Engineer: The target is a GIY-YIG domain-containing protein from Gammaproteobacteria.

Target sequence: MTNQKNWYVYLIRDKYHALYCGITTDVQRRFVQHKEGKGAKALKGKMPLSLVFQCLVGDRSTASKLEFSVKKLSKKVKERLVLDQPDNVINYLANQTASKCEE

Starting minibinder: MSLLEVIRRFLEALREGKASMSAMKSHLREIGKVDPSQAEIVRRVLKRKLSKKELRRVARNRIRNVLAMNESGKDVLKELDRTFSEIDQ

In silico complex, binder last:
């Protein structure tokens, strides 16, 4: 109940420079889980990991829909997101031009 | 100098109104030096033509990411959030 509007979306870079997208209510706790091999199967054995993006989103439903959308972005668009570090990722993605979305 | 100490010095500069464009870039370079995992992304950020406001946002958010990876960074993370809340008003 108390954590319903505290969901974040985040990106983790693995040792192969791939970007993993997830959601959580506590980015630090979740990152530690991933780092210790207790998190996502996709990240096991891909240490070192680096947290390269996080953004507060809202409730779980909104965060889950955003996670799905971010996972479908091209690597180029995800890397741009990492460089730009927007405070509101939903607005950032809604405001993309055609050239930013090409890939 | 430790990563947390580099970050604290940056926050102090911001609170004192001493975070010019060049000062912010210098602090980012220091972060890249003391934390090699940040070196490449700092270099890419510094190549971009960013306004002072944009650089401040990028620096804040990159520091948040760094602090979230460090177990001893919780108190500094609170300082970061407070500092930027005061500046952005």

Analyst: All structures and outcomes here are computed predictions, unverified by measurement.

Engineer: The first round is R62A/A68S/K74W. Binder R62 meets target Q85 and hydrogen-bonds to the V82 backbone, A68 grazes target Q54, and K74 rests against target Q28. Would this be a gain or a loss for predicted binding?

Analyst: A large predicted loss. S68 adds a hydrogen bond to target Q54, but A62 hardly reaches the target and W74 has no stable partner. Those losses probably outweigh the new bond.

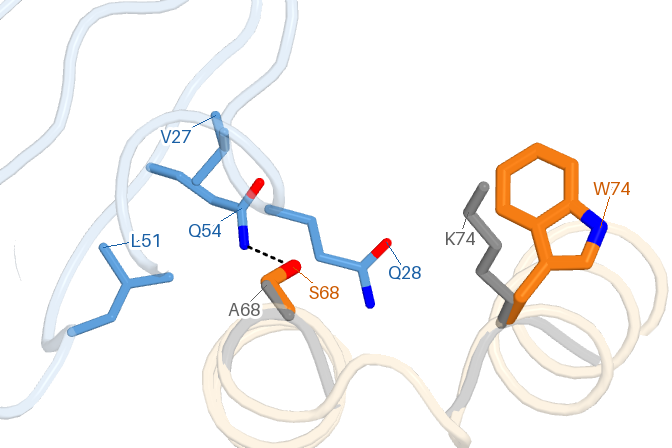
A68S and K74W near target V27, Q28, L51 and Q54, with old side chains gray, new ones orange and target residues blue. Only one of the repeated predictions is pictured each time, with dashes for its possible hydrogen bonds; the discussion ignores those that don't recur across predictions.

Engineer: Verdict on R48K/R60Q/N61S/R62M? Binder R48 and R60 form salt bridges with target D84 and D87, while N61 and R62 flank target Q85.

Analyst: Neutral in the model, so the parent sequence stays. Both bridges vanish, but S61 hydrogen-bonds to target Q85, and new bonds to target L51 and Q28 may compensate.

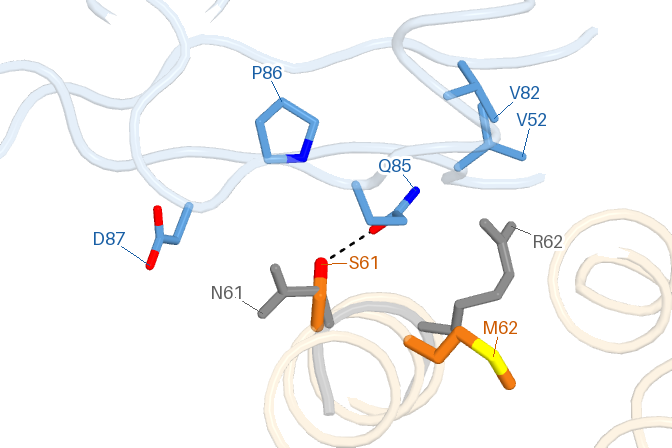
N61S and R62M near target V82, Q85 and D87.

Engineer: Is the target predicted to be bound less tightly after R57F/L67E/E71D? Binder R57 hydrogen-bonds to the backbone of target D84 and Q85; the other two graze target Q28.

Analyst: Yes, much less tightly, by prediction. No reliable complex emerges. Phenylalanine cannot supply arginine's hydrogen bonds, which may contribute.

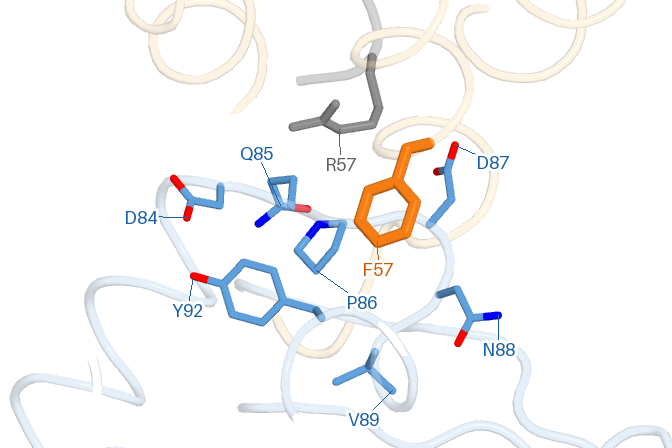
R57F overlaid on the parent's pose, near target D84, Q85 and D87.

Engineer: What would you anticipate from R62L/K74R/F84Y? Binder R62 contacts target V82 and Q85, K74 meets target Q28, and F84 has no stable partner.

Analyst: A predicted improvement, and this becomes the parent sequence. L62 lies against target Q85, while Y84 stays off the interface. R74 adds a salt bridge to target D26 and a hydrogen bond to Q28. Arginine's ability to engage both plausibly helps, though no edit is isolated.

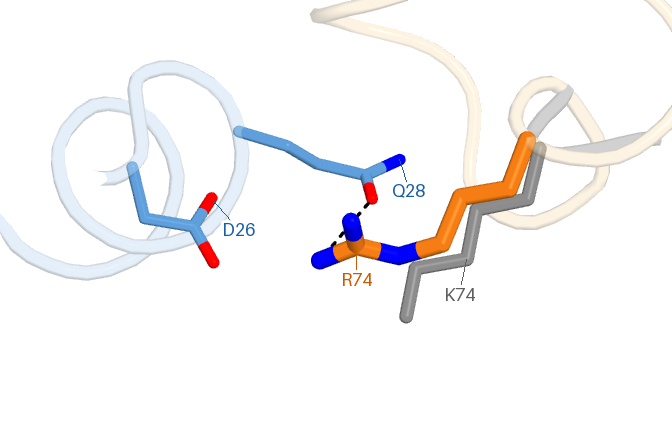
K74R near target D26 and Q28.

Engineer: Is L62F/L67F/M69L a gain or a loss? Binder L62 meets target Q85, L67 skims target Q28, and M69 nestles against target F31, S50 and L51.

Analyst: A large computed loss. L69 retains only target F31, neither phenylalanine makes firm contact, and binder R74 loses its polar bonds. Branched leucine may lack methionine's reach across this patch.

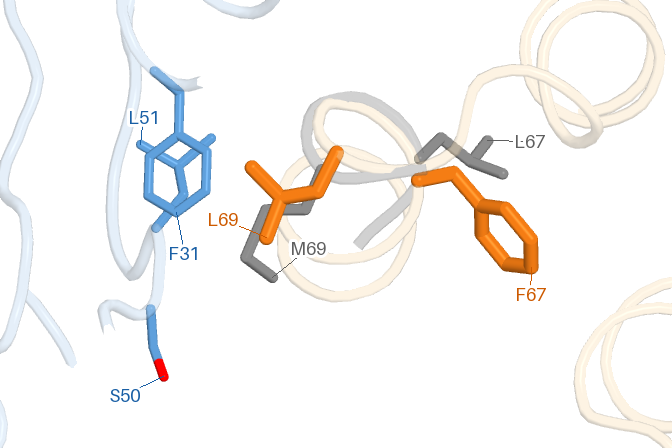
M69L and L67F near target F31, S50 and L51.

Engineer: Your verdict on I41V/V58I/N61K/N65H? Binder I41 grazes target V82, V58 and N61 meet target Q85, and N65 hydrogen-bonds to target Q54, Q85 and the V52 backbone.

Analyst: Strongly detrimental, as modelled. V41 and I58 change little. K61 trades bonds to target Q85 and D87 for the Q54 and P86 backbones, and H65 loses the bond to target V52. The compact asparagines may fit these partners better.

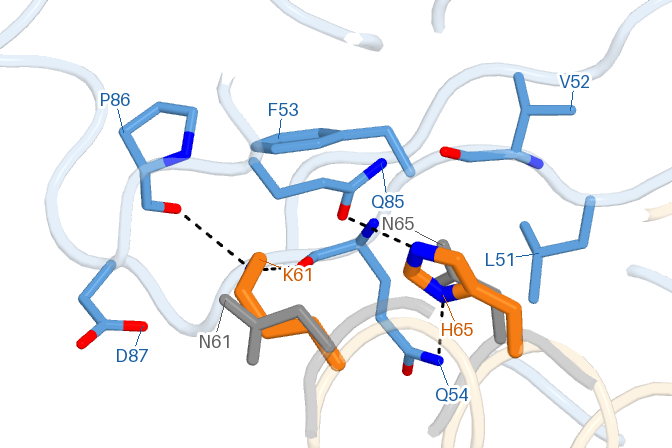
N65H and N61K near target V52, Q54, Q85 and D87.

Engineer: Is V42I/M69Q/D88N expected to loosen binding? Of these, only M69 has steady contacts, with target F31, S50 and L51.

Analyst: No, predicted binding is about equally tight, and the parent sequence stays. Q69 lies against target F31 and L51 and hydrogen-bonds to the L51 backbone. Being similarly long and unbranched, glutamine seems able to replace methionine.

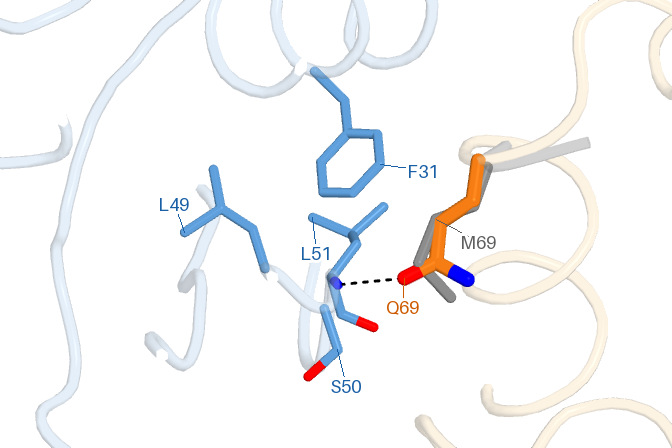
M69Q near target F31, S50 and L51.

Engineer: What would you expect of Q38S/I41V/N70H/E71P? Binder N70 bonds through its backbone to target Q28; the others make only glancing contacts.

Analyst: Essentially no predicted change, so the edits are dropped. S38 leaves the interface, V41 and P71 remain marginal, and H70 keeps the backbone bond, which presumably needs no particular side chain.

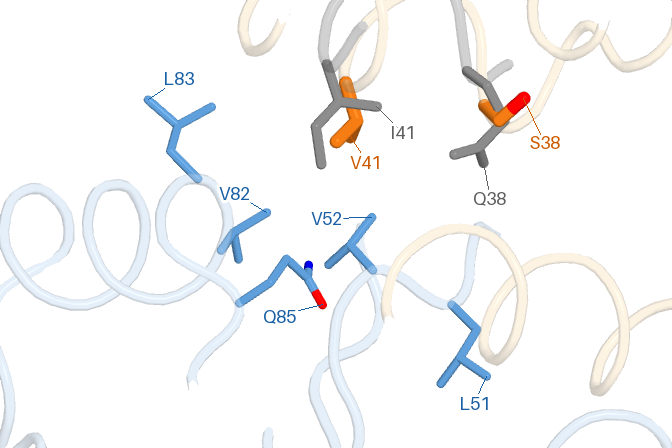
I41V and Q38S near target L51, V52 and V82.

Engineer: Gain or loss for V58A/R64L/E71Q? Binder V58 touches target Q85, the R64 backbone bonds to target Q54, and E71 skims target Q28.

Analyst: A modelled loss. L64 keeps its bond and Q71 reaches target V32, but A58 loses contact, and binder R48 and R57 give up bonds to target D84 and Q85. Valine's bulk may help seat that region.

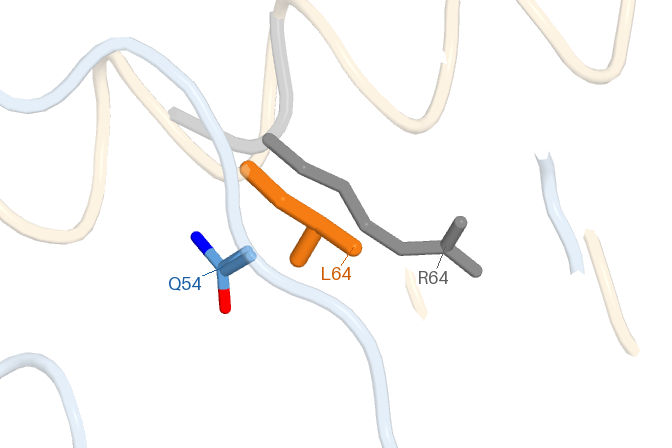
R64L near target Q54.

Engineer: Verdict on Q38E/M69P/R74V? Binder Q38 grazes target L51, M69 covers the target's F31 patch, and R74 holds target D26 and Q28.

Analyst: Predicted to be strongly detrimental. E38 stays marginal, P69 keeps only target F31, and V74 loses the polar bonds. Binder N65 also loses target L51 and Q54. Proline and valine are probably too short here.

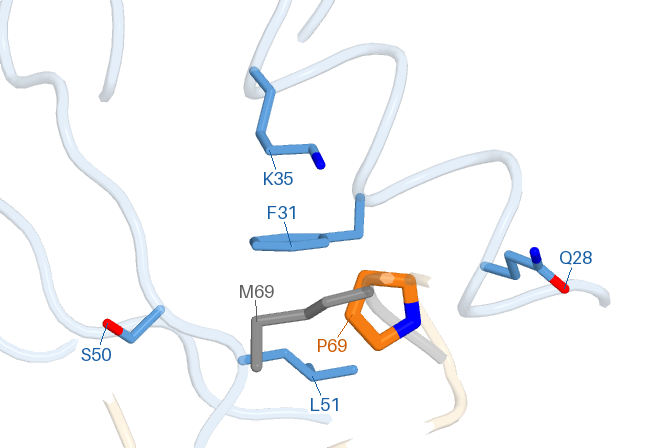
M69P near target F31, S50 and L51.

Engineer: Will predicted binding be less tight after S37Q/K49R/E54T/L77Q? None of these binder residues has a lasting target contact.

Analyst: No, tighter by prediction, and this becomes the parent sequence. Q37 reaches target R13 and S50 and hydrogen-bonds to H17. Nearby, binder D35 and Q38 bond to target S50, and Q38 also to the target's L51 backbone. The other new residues make no steady contact, so glutamine's extra reach is the likeliest cause, though untested alone.

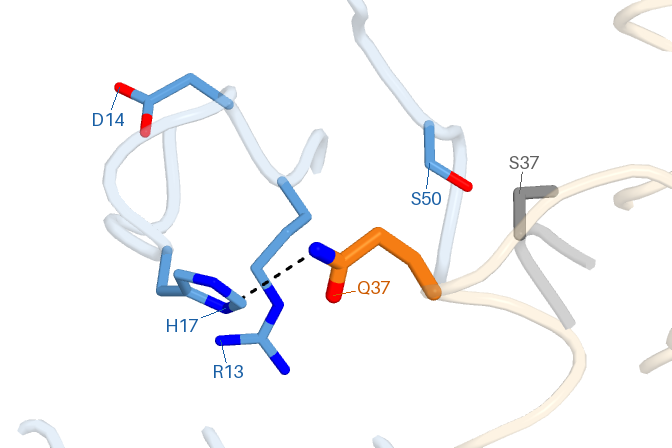
S37Q near target R13, H17 and S50.

Engineer: What do you anticipate for D35E/Q38N/R44M/A68P? Binder D35 and Q38 bond to target S50, R44 leans on target L83, and A68 skims target V27 and L51.

Analyst: A steep predicted decline. M44 still meets target L83, but the bonds from binder positions 35, 37 and 38 disappear. That network may need precise side-chain lengths, and P68, now out of contact, could distort its helix.

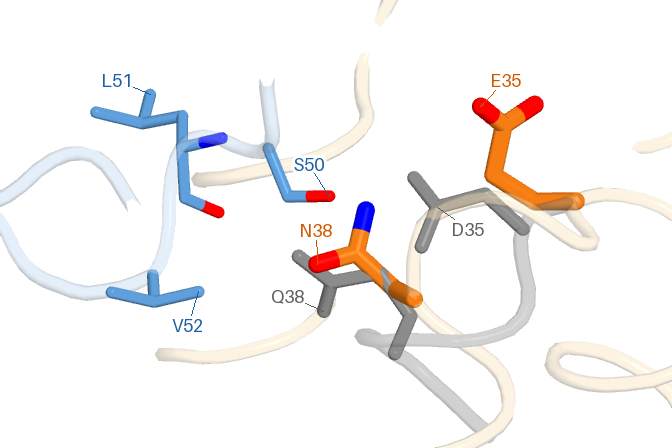
Q38N and D35E near target S50, L51 and V52.

Engineer: Would D35E/R44G/L62N/A68L be a gain or a loss? The old residues touch target S50, L83, Q85 and, lightly, the V27 area, respectively.

Analyst: A loss in the model. L68 settles against target V27, L51 and Q54, but E35 loses its bond, G44 and N62 hardly make contact, and binder Q37 releases target R13 and H17. The added packing apparently cannot compensate.

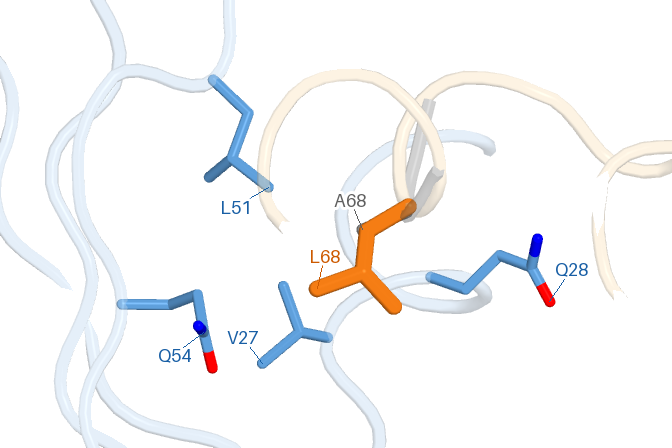
A68L near target V27, Q28, L51 and Q54.

Engineer: And the verdict on Q38W/R60H/R64N/A68H? Binder Q38 bonds to target S50 and L51, R60 to target D87, and the R64 backbone to target Q54, which A68 grazes.

Analyst: Strongly detrimental by prediction, with no dependable bound arrangement. Rings at binder positions 38 and 68 might crowd the target strand, but there are no contacts to confirm that.

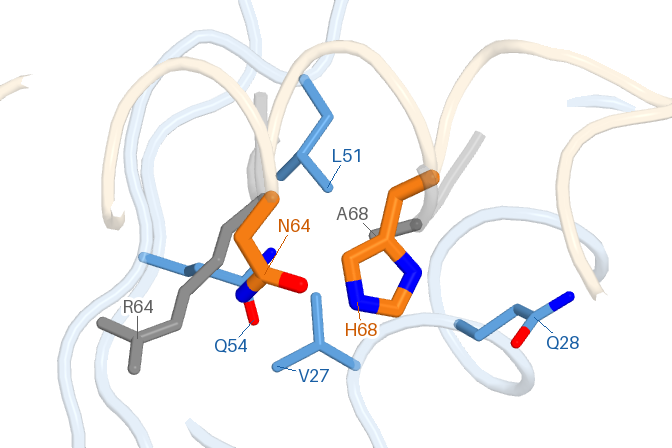
A68H and R64N near target V27, L51 and Q54.

Engineer: Is the target expected to be held less tightly after R44I/N61D/R64P/R74F? Binder R44 meets target L83, N61 bonds to target Q85 and D87, R64 to target Q54, and R74 to target D26 and Q28.

Analyst: Yes, far less tightly is the expectation, and the binder cannot be placed reliably. D61 may repel target D87, proline may disrupt the helix, and F74 cannot form a salt bridge.

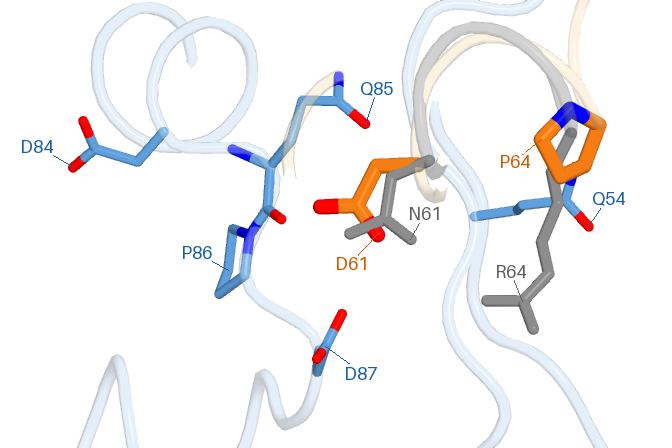
N61D and R64P overlaid on the parent's pose, near target Q54, Q85 and D87.

Engineer: What would Q38D/R57I/L62D/R64Q do? Binder Q38 and R64 bond to the target's S50–Q54 strand, while R57 and L62 contact target Q85.

Analyst: Predicted binding declines sharply, leaving the complex uncertain. Removing arginines and adding acids probably suits the surface around target D84 and D87 poorly.

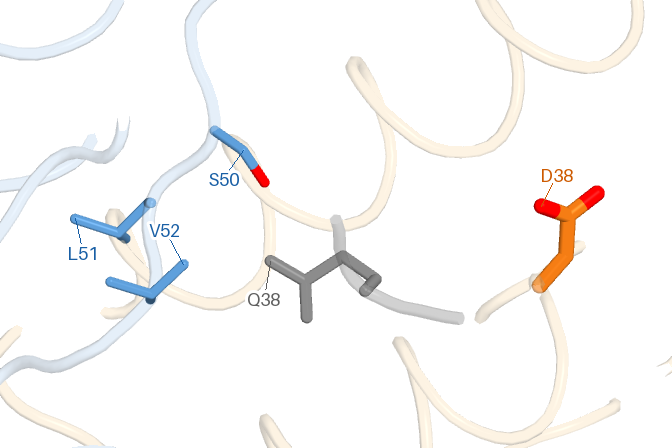
Q38D overlaid on the parent's pose, near target S50, L51 and V52.

Engineer: Is R57M/N65F/R74Y a gain or a loss? Binder R57 bonds to target Q85, N65 links target V52, Q54 and Q85, and R74 engages target D26 and Q28.

Analyst: A large computed loss, without a trustworthy binding geometry. Nonpolar or aromatic side chains probably cannot reproduce those polar bonds, though the edits' effects are inseparable.

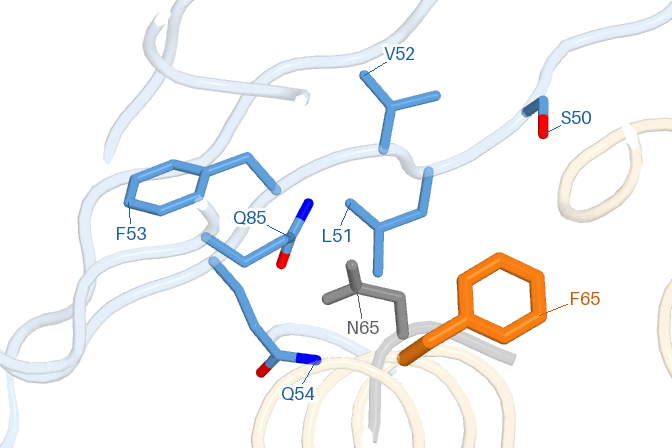
N65F overlaid on the parent's pose, near target V52, Q54 and Q85.

Engineer: Which design is best overall?

Analyst: The one carrying R62L/K74R/F84Y and S37Q/K49R/E54T/L77Q. It is predicted to bind far better than the start, with a confidently modelled interface.

Final sequence: MSLLEVIRRFLEALREGKASMSAMKSHLREIGKVDPQQAEIVRRVLKRRLSKKTLRRVARNLIRNVLAMNESGRDVQKELDRTYSEIDQ

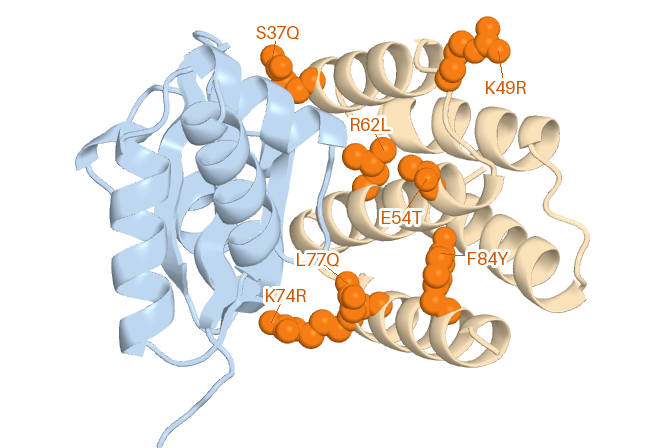
The final complex, with the target pale blue, the binder pale orange and side chains that differ from the start as orange spheres.

Engineer: What does this target want from a binder?

Analyst: The predictions favor a largely polar interface built around one binder helix. There, N65 links the target's V52–Q54 strand to Q85, R57 and N61 hydrogen-bond to the target's acidic D84–D87 loop, and medium aliphatic side chains at 58 and 62 rest against target Q85. Binder position 69 suits a long, unbranched methionine or glutamine against target F31 and L51. At the edges, they favor R74 for target D26 and Q28, and D35, Q37 and Q38 for the area around target H17 and S50.

Because the edits come in groups, the cautions are inferences. The predictions disfavor new acids facing the acidic loop, prolines within the central helix, rings at binder positions 57, 65 or 74, and a shorter reach at 69.